Client: The target is a putative nickel-responsive regulator from Ignisphaera: MSDKEKSIGVKFGVYIQRELIEELDRIMLNSGIRNRSKLLQEALRLFIIENRWISSKEVVGSISILYNHDVGDIDKRLTDIQHTFRDIIISSMHIHLDEDTCMLVIAVRGDSQRIKEFLDSIRMLKGTLLVKHSLLAVRNRE
My starting minibinder is: NLSEDDSIKIKIETKKGLPIELEIFGDHEPQAKALADFIRENFVSSDEDDGSLFTLADAERIEEAFTAAAAQ

Predicted structure:
């Protein structure tokens, strides 16, 4: 039987950009949650859950990209990446939100490793403001 | 080498002239057609669109529709 110390959490320091932590504090105030540690643990739990699809075989869902189209060649790079990964892409929707800002929503279905490579390629681009995904493992019958 | 691109591009004009471009890849045309119809029904209605920028609720509806289409 292991000691009760195995149930004790781990403490460590992190550097967090000031703008990000100020946004977190606003969420705490608006939500009534006054425990930063508890909020961070909930965020970590969600991140872990949202990344479980990587170990599955087949994945479906959507990927949303908010970006500043004036930065670098992001429009061209996004187009090239979509064509490279067309085997997992069902459809993409491109929306011009304003003069500088675009949104791209992509429906995907396919091998989890291919979708991960697709996401990684997008996350490396300069000019992205937000990359968000809603991805689910496809359960094959057993 | 490279095969022809089999994507189909659909451009949908909105009330304020801000285009929505939908691209359909390969053999997924039925799913992408359903998405195009969803967009026309929900974001191109003329009389009740205020012409403002997409809201957070709009983005969530779009993401849900795309996820559902992918699951078909």
């Amino acid at each position: 039987m292991s000691d009760k110390e195995k149930s004790i959490g781990v403490k460590f320091g992190v550097y967090i950009q000031r703008e990000l932590i100020e946004e977190l504090d606003r969420i705490m105030l608006n939500s009534g949650i006054r425990n930063r540690s508890k909020l961070l643990q909930e965020a970590l739990r969600l991140f872990i859950i949202e990344n479980r699809w990587i170990s599955s075989k087949e994945v479906v869902g959507s990927i949303s990209i908010l970006y500043n189209h004036d930065v670098g060649d992001i429009d061209k790079r996004l187009t090239d990446i979509q064509h490279t990964f067309r085997d997992i892409i069902i459809s993409s929707m491109h929306i011009h939100l304003d003069e500088d800002t675009c949104m791209l929503v992509i429906a995907v279905r396919g091998d989890s490793q291919r979708i991960k490579e697709f996401l990684d390629s997008i996350r490396m681009l300069k000019g992205t403001l937000l990359v968000k995904h809603s991805l689910l493992a496809v359960r094959n019958r057993e | 080498n490279l095969s022809e691109d089999d994507s189909i591009k659909i451009k949908i004009e909105t009330k304020k002239g801000l285009p929505i471009e939908l691209e359909i890849f390969g053999d997924h045309e039925p799913q992408a057609k359903a998405l195009a119809d969803f967009i026309r029904e929900n974001f191109v209605s003329s009389d009740e669109d205020d012409g403002s920028l997409f809201t957070l609720a709009d983005a969530e509806r779009i993401e849900e529709a795309f996820t559902a289409a992918a699951a078909q």

Consultant: All structures and binding effects here are computed predictions, not measurements.

Client: Take binder leucine 22 to lysine, phenylalanine 25 to isoleucine, leucine 53 to serine and phenylalanine 54 to tyrosine. On the target, Leu22 contacts Met93, Phe25 contacts Arg86, Ile89 and Ile90, Leu53 grazes Leu97, and Phe54 covers Ile95 and Leu97. Is this mutant stronger?

Consultant: No, it is predicted to be weaker, with no reliable placement. Polar groups may suit these greasy partners poorly. The start remains the working design.

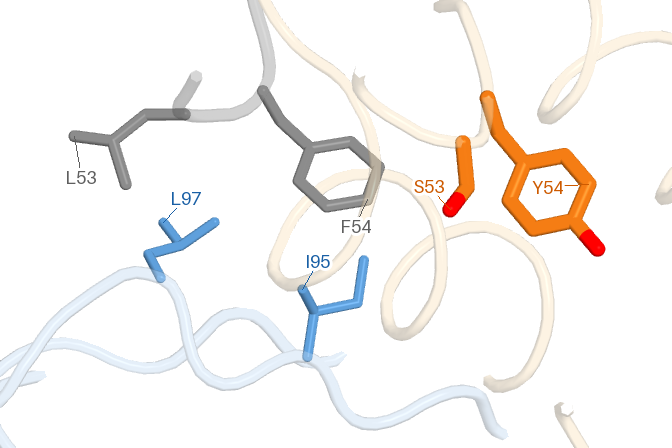
Phenylalanine 54 to tyrosine and leucine 53 to serine, overlaid on the earlier pose, with old side chains gray, new ones orange and target Ile95 and Leu97 blue. Each close-up shows one of several predicted models, with close polar atoms joined by dashes; only those that persist from model to model count as bonds in the text.

Client: After proline 19 to phenylalanine, histidine 28 to valine, phenylalanine 66 to leucine and alanine 70 to aspartate, how well does it bind? Their respective target partners are His96, Ile90, a patch around Met93 and Val105, and Gly61 with Arg109.

Consultant: Probably less well, in a predicted pose too uncertain to read. Leucine may underfill the ring's broad patch, though any of the four could be responsible.

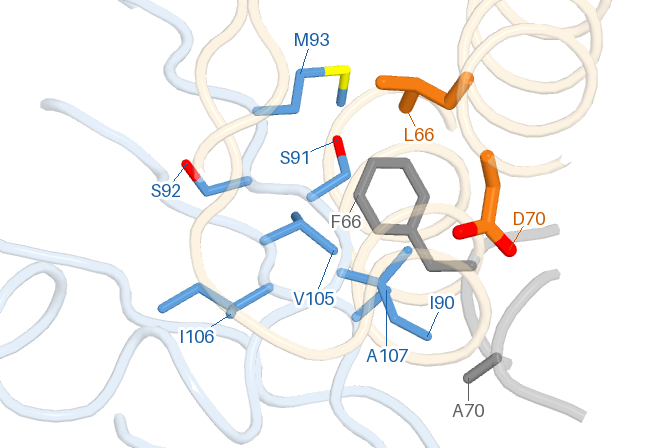
Phenylalanine 66 to leucine and alanine 70 to aspartate, overlaid on the earlier pose near target Met93, Val105 and Ala107.

Client: Binder Leu53 only brushes target Leu97. Before I order leucine 53 to glutamate, does it hurt?

Consultant: No, it is predicted to help, and joins the working design. Glu53 holds no steady contact, but binder Pro19 gains a backbone hydrogen bond to target His96, Gln31 reaches target Ile90, and Phe54 reaches target Met103. Perhaps this loop position prefers a water-loving side chain, letting the binder settle.

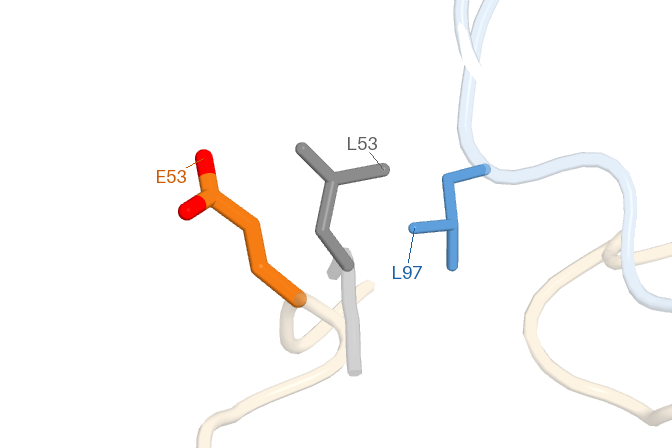
Leucine 53 to glutamate beside target Leu97.

Client: Evaluate proline 19 to glycine, glutamate 21 to proline, glutamate 63 to aspartate and phenylalanine 66 to leucine. The first two pair with the backbone of target His96 and His94, Glu63 bonds to target Ser64 and Lys132, and Phe66 covers its patch.

Consultant: It probably underperforms the working design by far, and docks uncertainly. Proline lacks a backbone amide hydrogen, so it may disrupt the strand pairing.

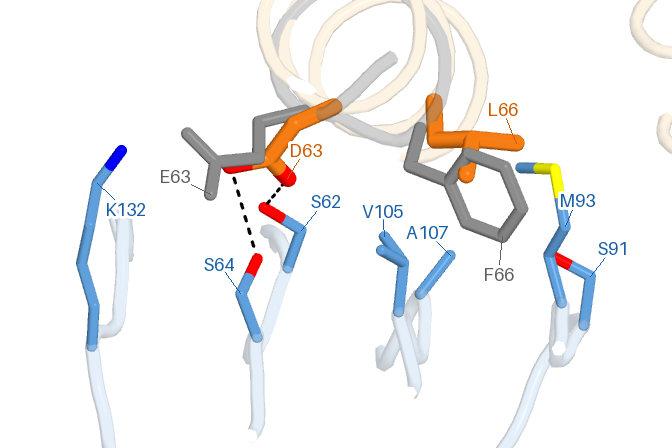
Phenylalanine 66 to leucine and glutamate 63 to aspartate near target Ser64, Met93 and Lys132.

Client: Do aspartate 6 to glycine, leucine 22 to lysine, phenylalanine 54 to threonine and glutamine 72 to serine weaken or strengthen the grip? On the target, Asp6 salt-bridges Arg86, Leu22 grazes Met93, Phe54 contacts Ile95, Leu97 and Met103, and Gln72 skims Arg109.

Consultant: They greatly weaken the predicted grip, leaving no dependable pose. Losing a charge pair and hydrophobic cover could both contribute.

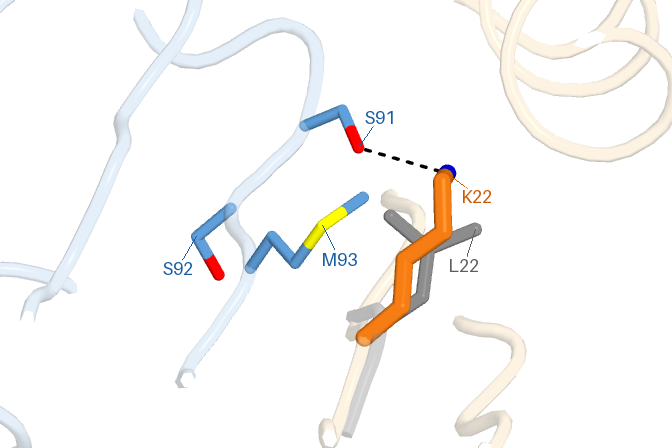
Leucine 22 to lysine near target Ser91, Ser92 and Met93.

Client: Is a mutant with leucine 18 to alanine, proline 19 to tyrosine, glutamate 21 to serine and glutamate 63 to tyrosine stronger? The first three line target residues 94 to 97, and Glu63 holds target Ser64 and Lys132.

Consultant: No, far weaker by prediction, with its placement unresolved. Tyrosine cannot keep the salt bridge, which is one possible cause.

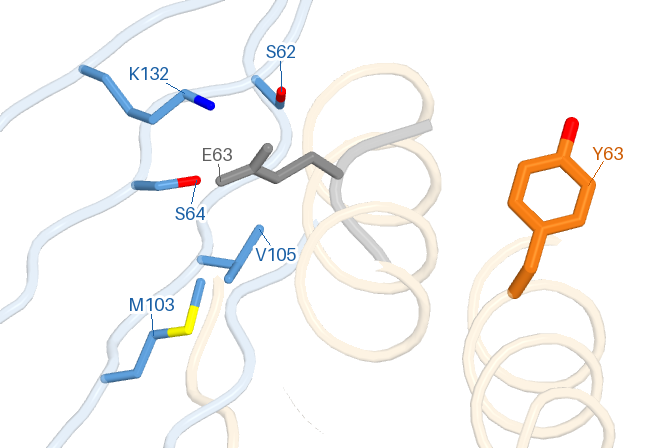
Glutamate 63 to tyrosine, overlaid on the earlier pose near target Ser64 and Lys132.

Client: How does it bind after phenylalanine 25 to tyrosine, aspartate 27 to glutamate and alanine 71 to glutamine? On the target, Phe25 rests against Arg86, Ile89 and Ile90, Asp27 has no steady partner, and Ala71 skims Val60 and Arg109.

Consultant: Probably less well than before, and the modelled pose is doubtful. The tyrosine hydroxyl might fit poorly, but no mutation is isolated.

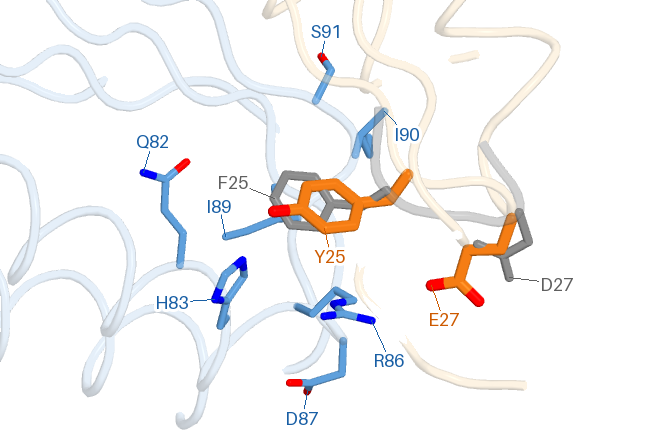
Phenylalanine 25 to tyrosine and aspartate 27 to glutamate near target Arg86, Ile89 and Ile90.

Client: Binder Thr67 sits against target Gly61 and hydrogen-bonds to Ser62. Does threonine 67 to asparagine hurt?

Consultant: Yes, predicted binding suffers, and the pose becomes unreliable. Threonine likely offers a compact pairing of methyl and hydroxyl that asparagine cannot copy.

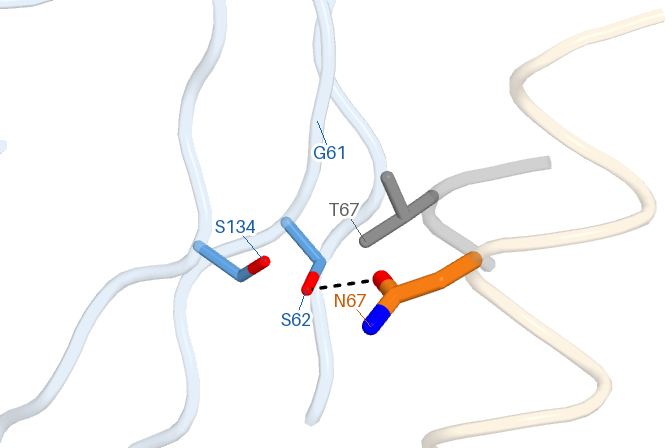
Threonine 67 to asparagine near target Gly61, Ser62 and Ser134.

Client: Evaluate leucine 22 to alanine, alanine 59 to glutamine, isoleucine 62 to methionine and glutamate 63 to arginine. Their respective target partners are Met93 (lightly), Met103, Met93 with Val105, and Ser64 with Lys132.

Consultant: It probably falls far short of the working design, without a clear pose. Arginine could repel target Lys132, while the others may disturb hydrophobic packing.

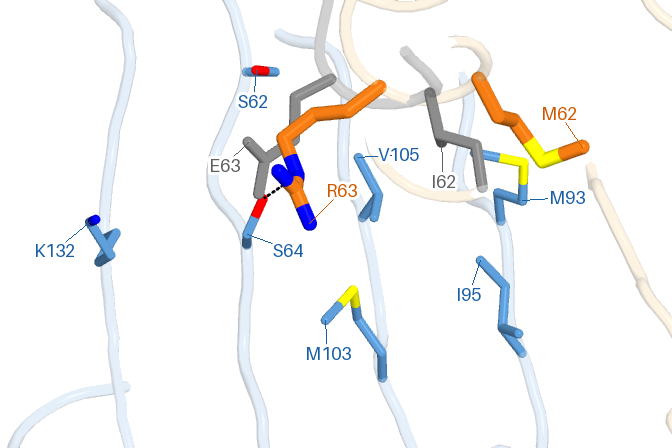
Glutamate 63 to arginine and isoleucine 62 to methionine near target Met93, Val105 and Lys132.

Client: What happens to the grip with glutamate 4 to aspartate, leucine 18 to valine, histidine 28 to glycine and alanine 71 to glutamine? On the target, Glu4 has no steady partner, Leu18 grazes residues 95 to 97, His28 contacts Ile90, and Ala71 skims Val60 and Arg109.

Consultant: It is predicted to strengthen greatly, so all four enter the working design. Gln71 hydrogen-bonds to the side chain and backbone of target Ser134 and leans on Leu136. Asp4 and Gly28 make no steady contact, Val18 still only grazes, and binder Phe25 loses target Arg86. Glutamine's reach plausibly helps, but it also appears in an earlier, weaker mutant, so context matters.

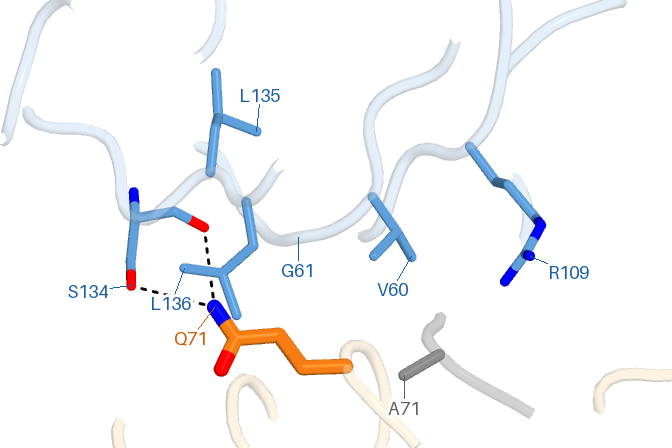
Alanine 71 to glutamine near target Ser134 and Leu136.

Client: Binder Ile24 lightly touches target Ile90 and Ser91. Is isoleucine 24 to arginine stronger?

Consultant: No, it is predicted to be much weaker, with no trustworthy pose. Such slight contacts don't explain that; a long, charged side chain may be hard to accommodate here.

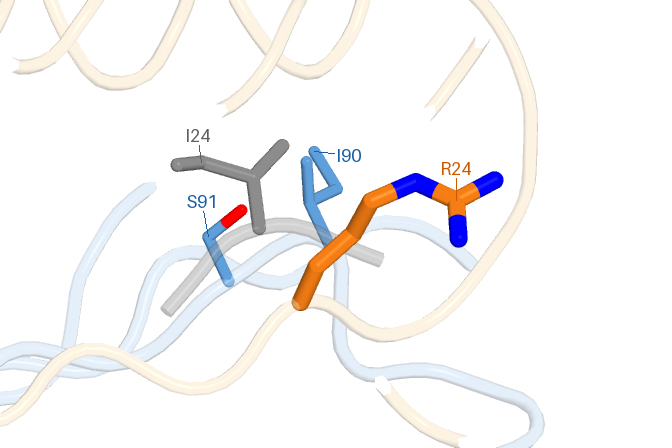
Isoleucine 24 to arginine beside target Ile90 and Ser91.

Client: How does it bind after isoleucine 20 to lysine, glycine 28 to methionine and glutamate 63 to tyrosine? On the target, Ile20 contacts Met93 and Ile95, Gly28 has no steady partner, and Glu63 meets Ser64, Val105 and Lys132.

Consultant: Probably far less well, and the predicted docking is unsettled. The mutant may both bury a charge and forfeit a salt bridge.

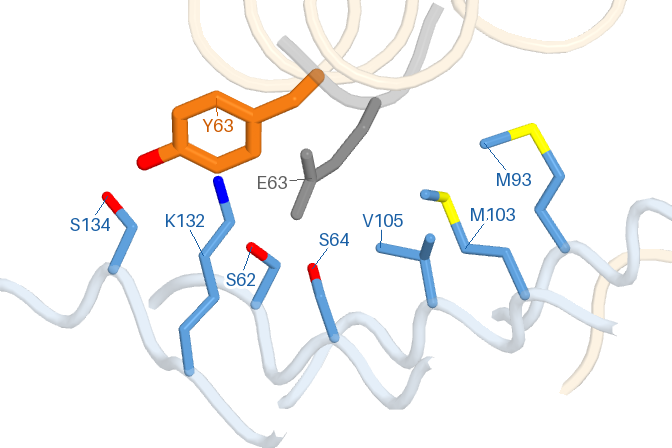
Glutamate 63 to tyrosine, overlaid on the earlier pose near target Ser64, Val105 and Lys132.

Client: Do glutamate 21 to alanine, glutamate 23 to aspartate, phenylalanine 66 to leucine and glutamine 71 to valine hurt? The glutamates pair with the backbone of target His94 and Ser92, Phe66 covers its patch, and Gln71 bonds to target Ser134.

Consultant: Yes, predicted binding suffers badly, and no pose is convincing. Valine cannot make glutamine's side-chain hydrogen bonds, and leucine again may cover too little.

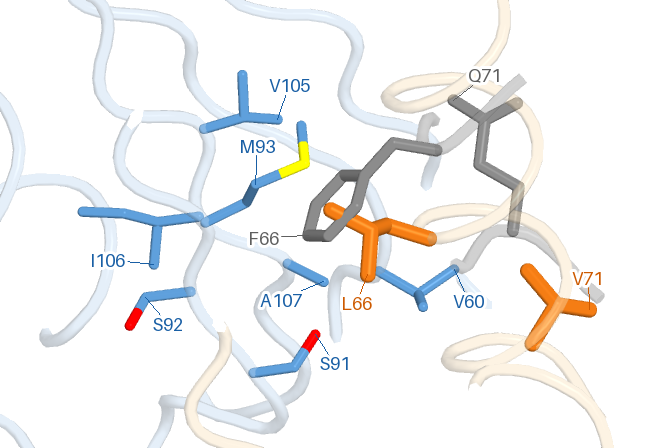
Phenylalanine 66 to leucine and glutamine 71 to valine near target Val60, Met93 and Val105.

Client: Evaluate serine 3 to aspartate, at a binder loop position without steady target contact.

Consultant: It probably matches the working design, which stays unchanged. Asp3 finds no partner in the model either, presumably leaving its charge in water.

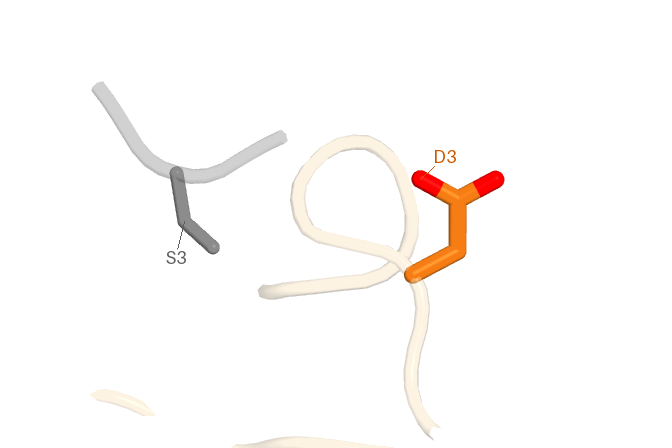
Serine 3 to aspartate, with the old binder overlaid on the new pose and no target residue close enough to draw.

Client: Binder Leu22 now rests on target Met93. Does leucine 22 to serine weaken or strengthen the grip?

Consultant: It sharply weakens the predicted grip and leaves the pose in doubt. As with the lysine and alanine mutants, hydrophobic bulk is lost, perhaps from the binder's own core too.

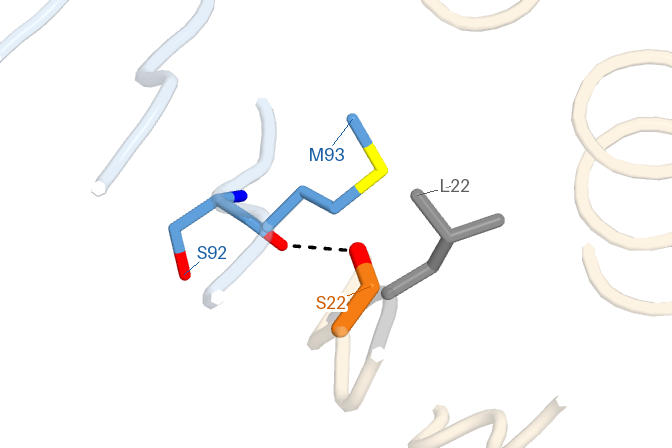
Leucine 22 to serine beside target Ser92 and Met93.

Client: Is it stronger with phenylalanine 25 to isoleucine, isoleucine 62 to leucine and alanine 70 to tyrosine? Their respective target partners are Ile89 with Ile90, Met93, and Ala107.

Consultant: No, much weaker in prediction, with an ambiguous placement. All remain largely hydrophobic, so shape may be the problem, with tyrosine possibly too large.

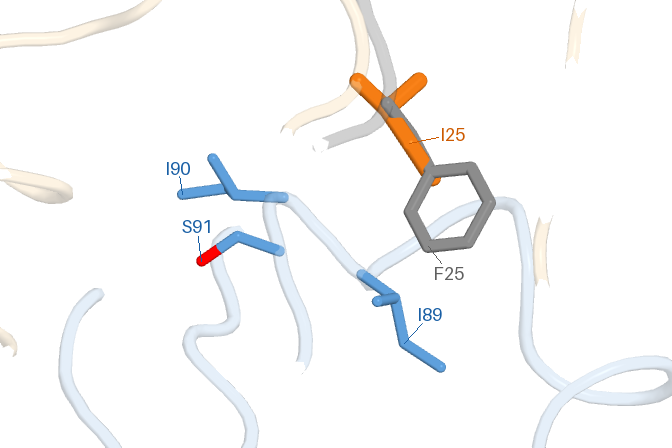
Phenylalanine 25 to isoleucine near target Ile89, Ile90 and Ser91.

Client: How does it bind after glutamate 21 to aspartate, glutamate 23 to aspartate, phenylalanine 54 to histidine and glutamate 63 to aspartate? Their target partners include His94, Ser92, Ile95 with Leu97, and Lys132, respectively.

Consultant: Probably far less well, with no secure pose predicted. Aspartate favors strands less than glutamate and may fall short of target Lys132, while histidine is more polar than phenylalanine.

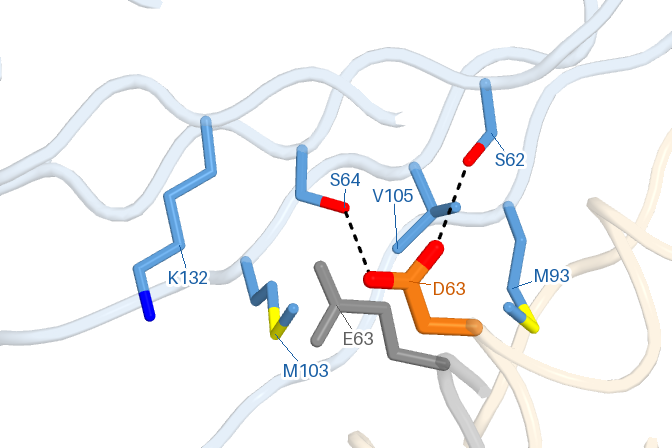
Glutamate 63 to aspartate near target Ser64, Val105 and Lys132.

Client: Do glutamate 21 to serine, isoleucine 24 to glycine and alanine 70 to valine hurt? On the target, Glu21 pairs with the His94 backbone, Ile24 grazes Ile90 and Ser91, and Ala70 contacts Ala107.

Consultant: No, together they are predicted to help, and all are kept. Ser21 preserves the backbone bond, Gly24 still only grazes, and Val70 contacts both Gly61 and Ala107 on the target. Binder Leu35 also reaches target Met93, and Phe66 adds target Ser62. Valine may fill a small gap, though the credit cannot be divided.

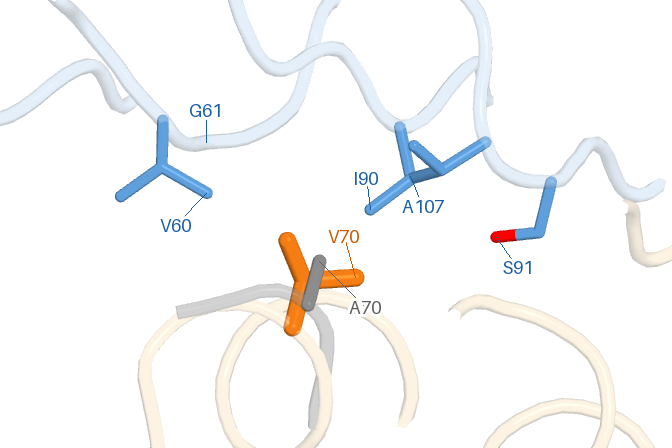
Alanine 70 to valine near target Gly61 and Ala107.

Client: Which design is best overall, and what does this target want?

Consultant: That mutant, predicted to bind far better than the start, with a confidently modelled interface: NLSDDDSIKIKIETKKGVPISLEGFGDGEPQAKALADFIRENFVSSDEDDGSEFTLADAERIEEAFTAAVQQ

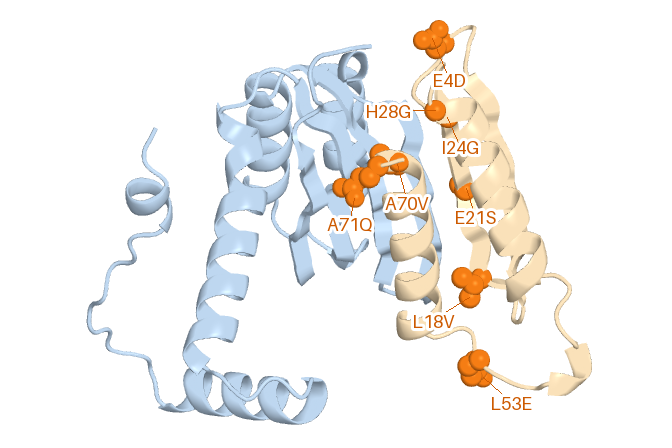
The final complex, with the target pale blue, the binder pale orange and side chains differing from the start as orange spheres.

Consultant: The predictions favor a binder strand whose residues 19, 21, 23 and 25 pair with the backbone of target His96, His94, Ser92 and Ile90. They favor hydrophobic binder side chains, Ile20, Leu22, Phe25, Phe54, Ile62 and Phe66, over the surface formed by target Ile90, Met93, Ile95, Leu97 and Ala107. Along the binder's second helix, they favor Glu63 for target Lys132, Thr67 for target Ser62, a compact valine at 70, and Gln71 for target Ser134. Just off the interface, glutamate suits binder position 53.

The single mutations argue against serine at binder position 22, arginine at 24 and asparagine at 67. Less directly, the combined mutants argue against proline at 21, polar groups on the hydrophobic face, shrinking Phe66 or replacing Glu63.